Minibinder substitutions against a Companilactobacillus ArsR-type protein

The target was an HTH arsR-type domain-containing protein from Companilactobacillus. Its site comprised a largely nonpolar surface on the N-terminal helices and a stretch near the C terminus, bordered by basic side chains.

Target sequence: MTIEQTVKVHRALGDITRFKIVLHLQNGRSLCPSDLSHELNEIPASTLSHHLKVLIDCGLLIREKSGTYIDYSLNFKIAEKFLTKIEIGD

Starting minibinder, 74 residues: MSVSEIIERAVEEKREILSEMPPEEVAYEFLSVMFSGYKELGARSSEEEEEEYLEAISEIAVESLEELIEEEEQ

The binder met this site with its second and third helices. All structures were modeled, so every effect on binding described here is a prediction rather than a measurement.

1. The predicted affinity conferred by E50F/E55D trailed that of the starting design. Binder E50 had formed a salt bridge with target K20, whereas phenylalanine lay against target I16 and F19. Position 55 only grazed target G14 with either acid. The added nonpolar contact apparently did not repay the other changes.

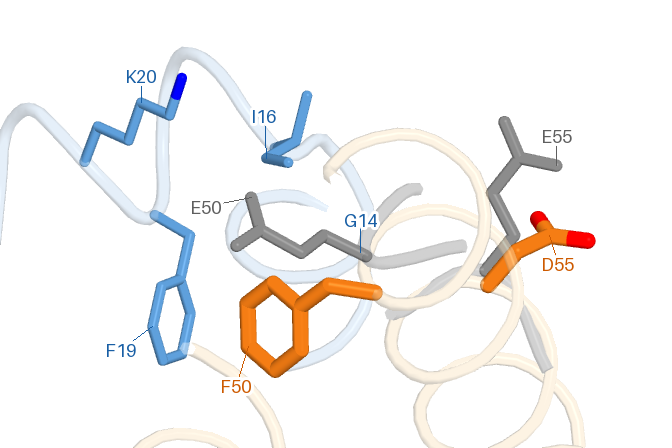
E50F/E55D is shown near target G14, I16, F19 and K20, with old side chains gray, new ones orange and target residues blue. Each close-up shows one of several predicted models, with close polar atoms joined by dashes; the discussion ignores those that don't recur across predictions.

2. Relative to the running best, S58H greatly weakened the modeled association. The small helix 3 serine had sat close to target H10 and G14, and with histidine the binder could not be placed reliably. There was probably no room for a ring.

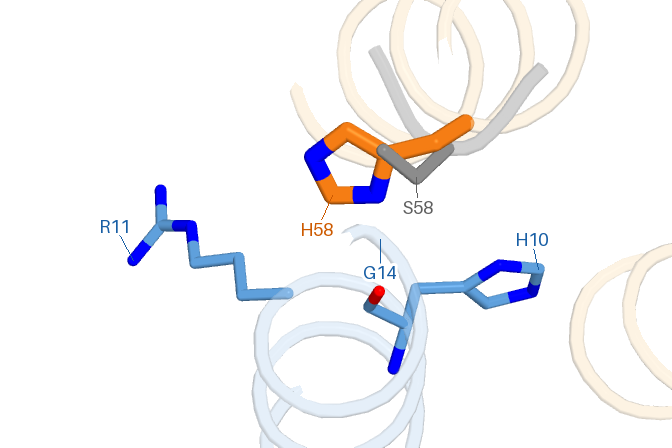
S58H is shown with target H10, R11 and G14.

3. The computed binding outcome for Y28W/F35I/I69F was a loss against the running best. Binder W28 added contact with target I78, but I35 no longer reached target L13, V22 or L23, and F69 lost target E4. Poorer filling of the hydrophobic patch around position 35 was one possible cause.

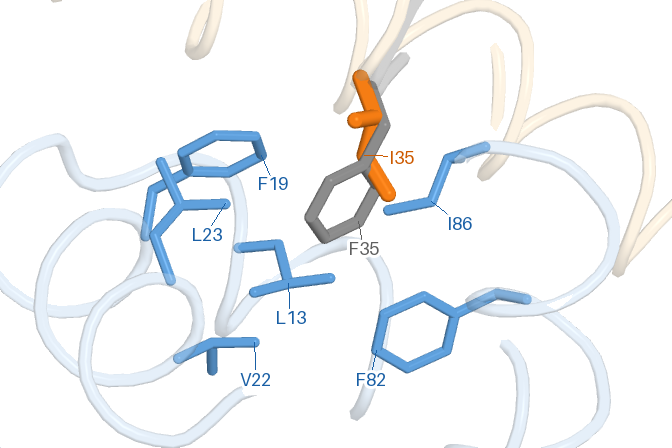
F35I is shown among target L13, F19, V22, L23, F82 and I86.

4. With M34L, the binder was expected to bind more tightly. Leucine rested on target L13 and F19 as methionine had, while the backbone of binder A27 gained a hydrogen bond to target H10 and binder L65 met target T6. The less flexible side chain may have seated helix 2 better. M34L was carried forward.

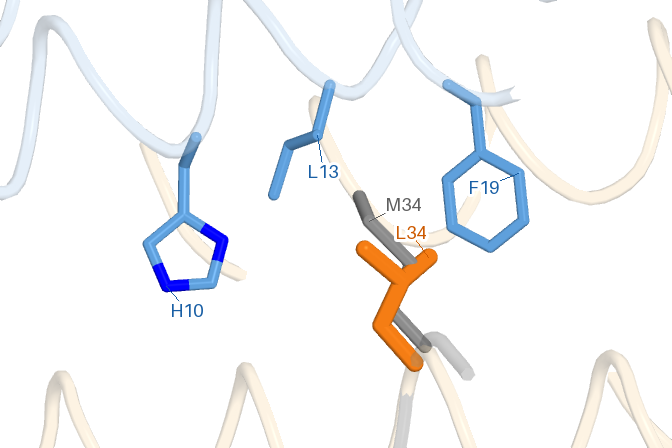
M34L is shown with target H10, L13 and F19.

5. Predicted affinity after G42F stood about level with that of the running best. The loop glycine had made no lasting contact, and phenylalanine reached target I88. This peripheral contact seemed to add little, and the substitution was not kept.

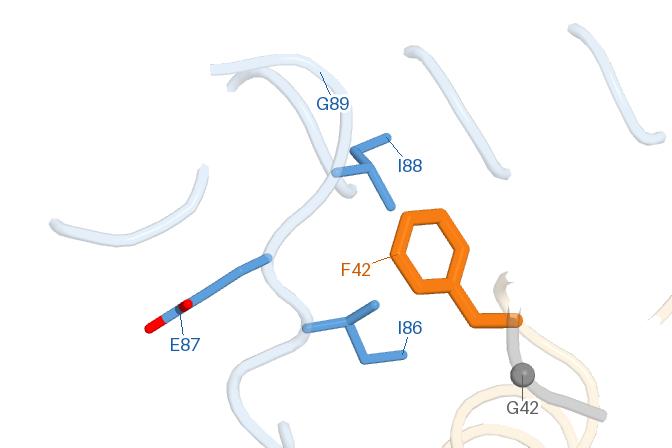
G42F is shown beside target I86, E87, I88 and G89.

6. Our calculations indicated that L31Y/F35D strongly disfavored complex formation, and no dependable bound arrangement emerged. Binder L31 had nestled against target V9, H10 and F82, and binder F35 against target F19, L23, L83 and I86. Burying a carboxylate is costly, and tyrosine may have been too large, so either could have been responsible.

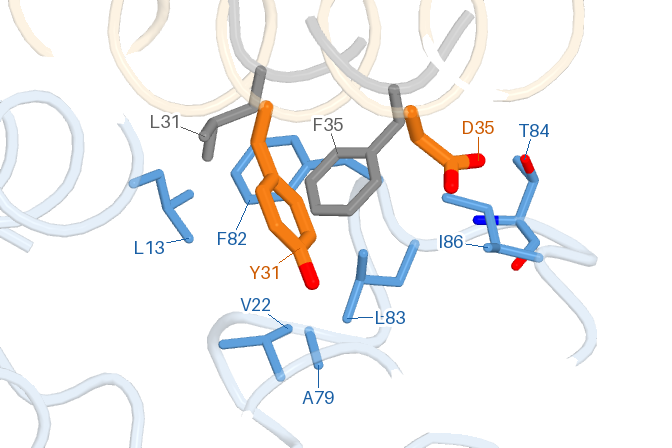
L31Y/F35D is overlaid on the earlier design's pose, near target L13, V22, F82, L83 and I86.

7. The modeled affinity conferred by S32D/F35M/E50Y fell far short of the running best. Binder M35 kept target F19 and I86 but lost L23 and L83. Tyrosine gave up the salt bridge to target K20, and binder D32 lost a faint touch on target F82. Blame could not be assigned to any one change.

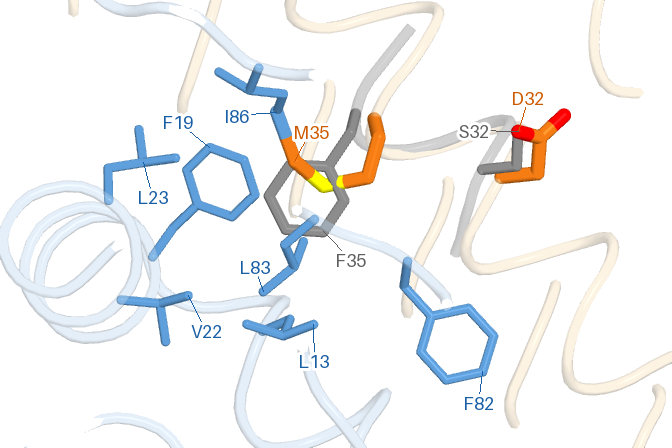
F35M and S32D are shown with target F19, L23, F82, L83 and I86.

8. Relative to the running best, P23Q/F35H/E50D sharply weakened the predicted association, leaving the binder's placement uncertain. Binder P23 had only skimmed target I3. Likelier causes were a polar histidine facing target F19, L23 and I86, or an aspartate too short to reach target K20.

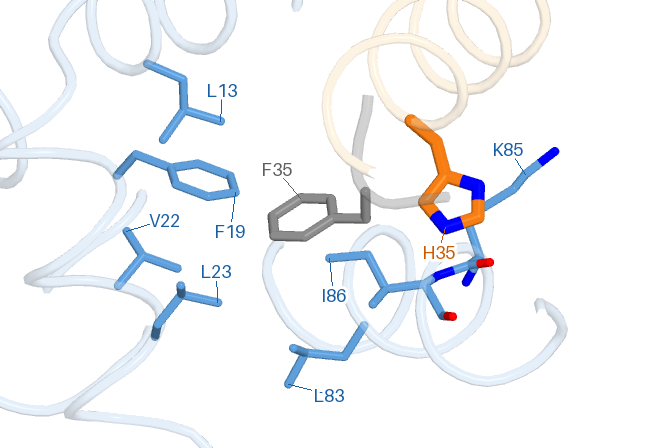
F35H is shown with target L13, F19, L23 and I86.

9. For E51R, the computed binding outcome was a loss against the running best. Both side chains leaned on target I16, so local contacts did not explain the result. Farther away, target H10 lost its hydrogen bond to binder A27 and its contact with binder L65.

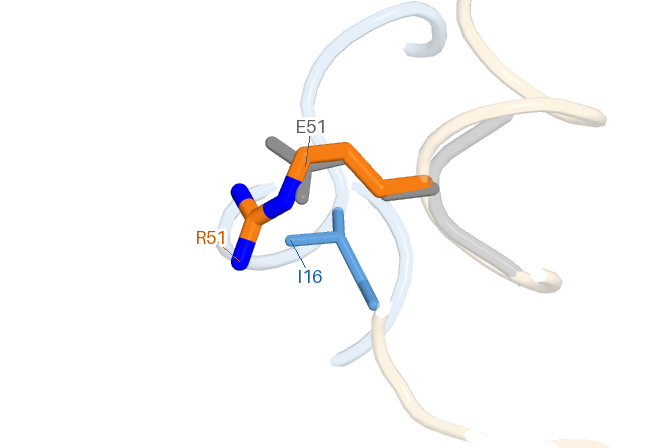
E51R is shown beside target I16.

10. With E50Q/E51D/L65I, the binder was expected to bind less tightly. Glutamine traded the salt bridge to target K20 for contact with target I16. Aspartate hydrogen-bonded to that isoleucine's backbone but brought its negative charge near target D15. Binder I65 merely brushed target T6, V7 and H10, where leucine had packed, suggesting that shape mattered as well as hydrophobicity.

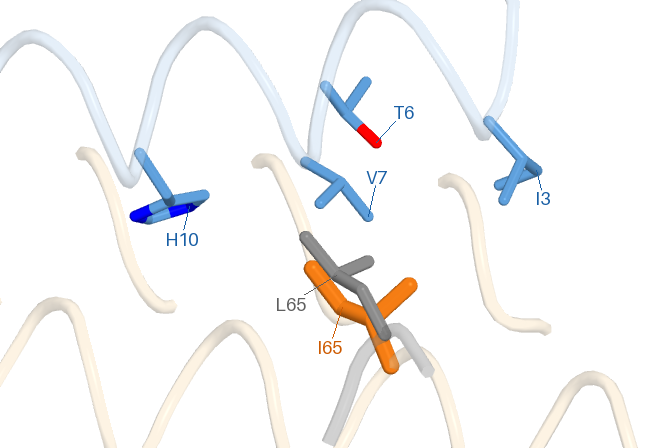
L65I is shown with target I3, T6, V7 and H10.

11. Modeled affinity after P23F stood below that of the running best. Phenylalanine made fuller contact with target I3 than proline had, but binder A27 and L65 lost their interactions with target H10. A gain at the edge may have unsettled the center.

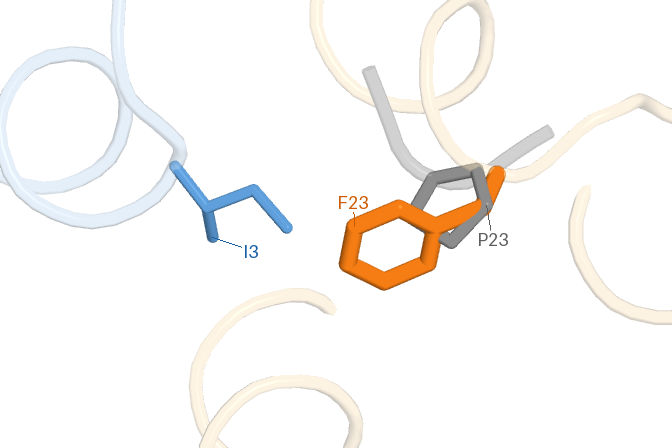
P23F is shown beside target I3.

12. Our calculations indicated that A27G/S32K favored complex formation. Glycine gave up alanine's contact with target T6 but kept the backbone hydrogen bond to target H10. Lysine lay against target F82, which serine had hardly reached, presumably using its long aliphatic stem. Binder Y38 also gained target I86. Both substitutions were carried forward.

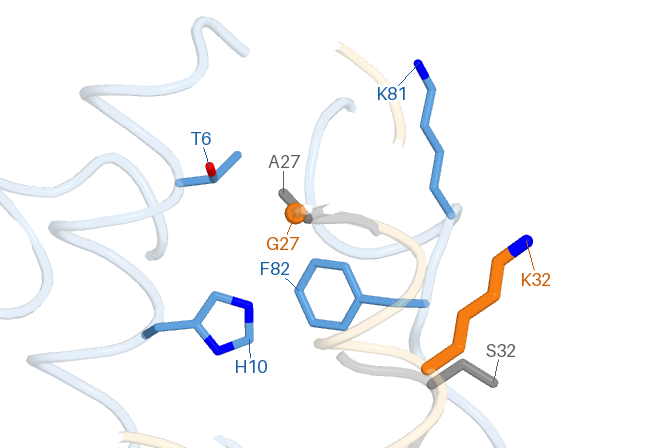
A27G/S32K is shown with target T6, H10, K81 and F82.

13. The predicted affinity conferred by L31D/K32Q/L54F trailed that of the running best by a wide margin, with no trustworthy model of the complex. Binder L31 and K32 had both touched target F82, and binder L54 had fitted against target G14, I16 and F19. Buried charge at 31 and crowding at 54 were both plausible causes.

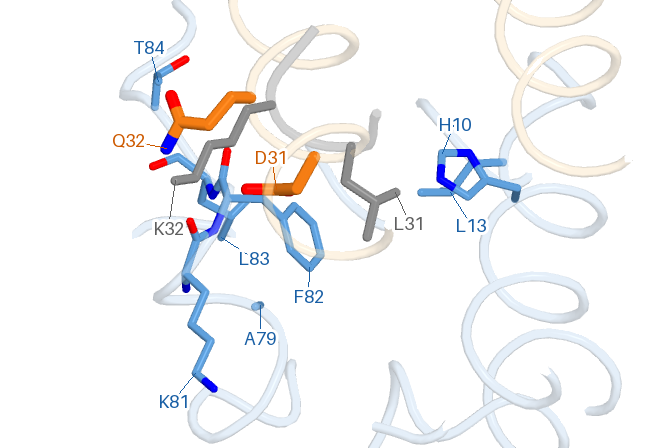
L31D and K32Q are overlaid on the earlier design's pose, near target H10, L13, K81 and F82.

14. Relative to the running best, E50Q left the modeled association essentially unaltered. Glutamine only grazed target I16 and K20, losing the salt bridge, but binder E47 paired with that lysine instead and may have compensated. E50 was retained.

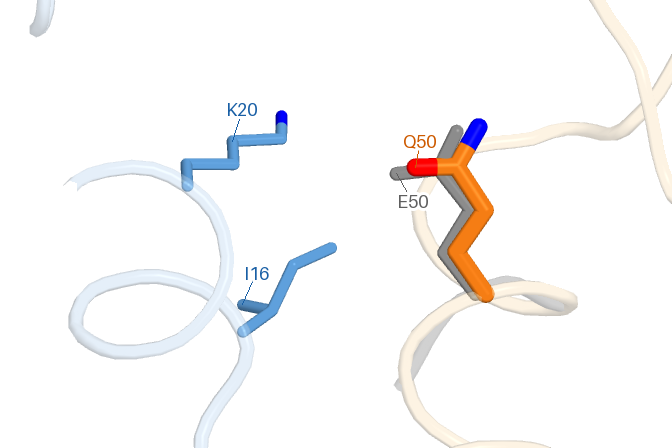
E50Q is shown with target I16 and K20.

15. The predicted binding outcome for E24D/Y28W/L34R was a wash. Binder R34 preserved leucine's contacts with target L13 and F19 and hydrogen-bonded to target H10 and the L13 backbone, perhaps offsetting the cost of its charge. Binder W28 added target T6 and I78, while binder D24 scarcely reached target I3. Contacts elsewhere were lost, including binder Y38 with target I86, and the variant was not kept.

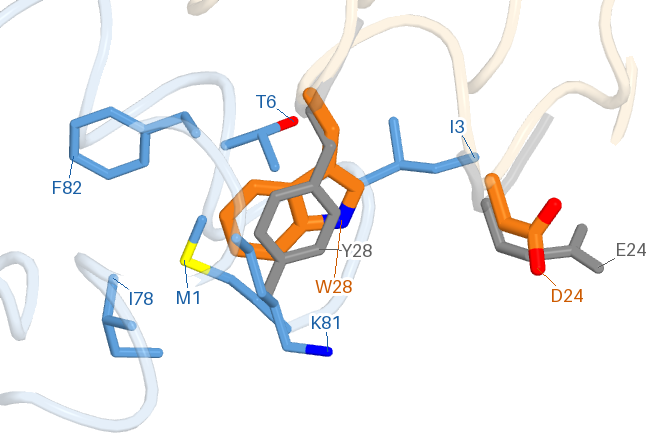
Y28W and E24D are shown with target M1, I3, T6, I78, K81 and F82.

16. With F35M/E51R/E72L, the binder was expected to bind more tightly. Methionine held target F19, F82, L83 and I86 but lost L13 and V22. Position 51 stayed on target I16, and binder L72 had no stable partner. Binder L65 and L68 gained target H10 and I3, respectively, so helix 3 may have settled better. All three substitutions were carried forward, although E51R alone and F35M in other company had fared worse, a reversal the contacts did not fully explain.

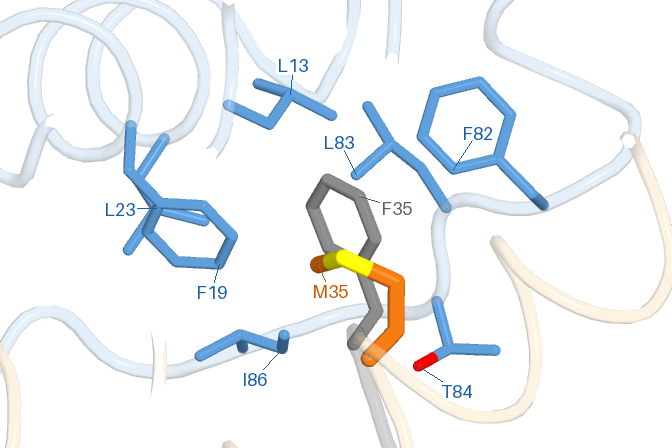
F35M is shown among target L13, F19, F82, L83 and I86.

17. Computed affinity after Y28V/F30L/E40V stood above that of the running best. Binder V28 kept tyrosine's contact with target K81 but lost target M1. Position 30 still only brushed target H10, and position 40 remained off the interface. The contacts offered no explanation for the gain. All three substitutions were carried forward.

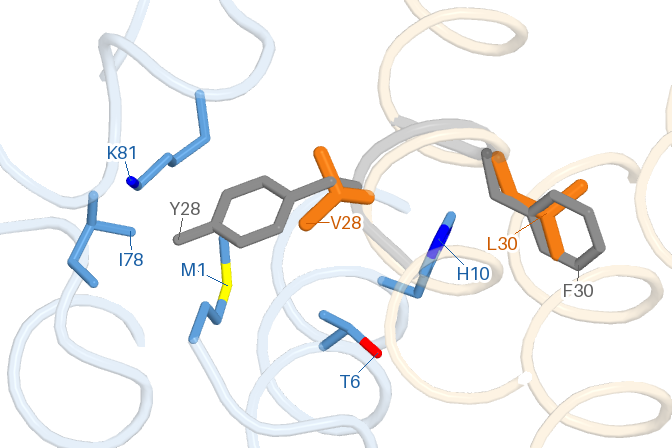
Y28V and F30L are shown with target M1, T6, H10, I78 and K81.

18. Our calculations indicated that E50D/L54M/I69V strongly disfavored complex formation. Binder M54 kept target F19 but lost G14 and I16, and binder V69 lost target E4. Aspartate dropped the salt bridge to target K20, though binder E47 again took it up, so reduced packing may have mattered more.

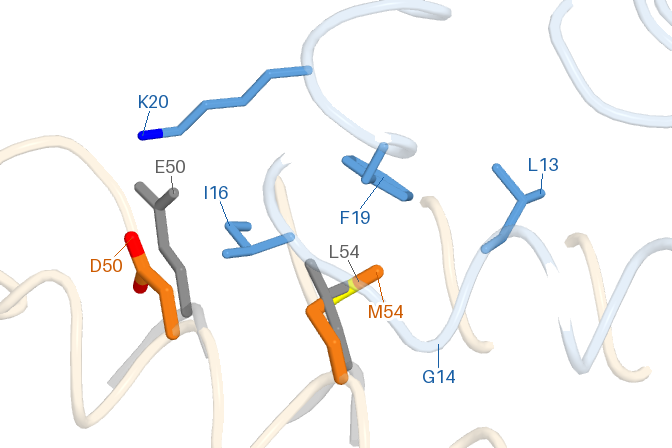
L54M and E50D are shown with target L13, G14, I16, F19 and K20.

The best design overall was variant 17, carrying A27G/Y28V/F30L/S32K/M34L/F35M/E40V/E51R/E72L. It was predicted to bind far better than the starting design, with a confidently modeled interface.

Final sequence: MSVSEIIERAVEEKREILSEMPPEEVGVELLKVLMSGYKVLGARSSEEEEREYLEAISEIAVESLEELIEELEQ

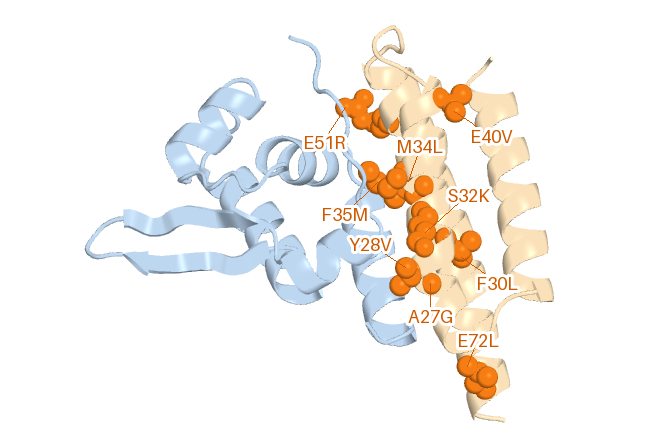
The whole final complex is shown with the target pale blue, the binder pale orange and side chains that differ from the start as orange spheres.

The predictions favored a nonpolar binder face made of moderately sized side chains. On helix 2, binder L31, L34, M35 and Y38 covered the patch that included target V9, L13, F19, L23, F82 and I86. Leucine at 34 was the only gain traced to a single substitution, and position 35 accepted phenylalanine or, depending on context, methionine. On helix 3, the favored designs kept leucine at 54 against target G14, I16 and F19, with aliphatic V62, L65 and I69 along the target's first helix.

Around target H10, the models favored small binder residues, with hydrogen bonds from the G27 backbone and from S58. At the rim, they favored designs with lysine at 32 on target F82 and glutamates near target R11 and K20, although E50 itself was replaceable by glutamine. They argued against bulk at 58 and, on the evidence of combined substitutions, against polar or charged residues at 31 and 35 and replacement of the leucines at 54 and 65. Extra aromatic contact at peripheral positions 23 and 42 brought no predicted benefit.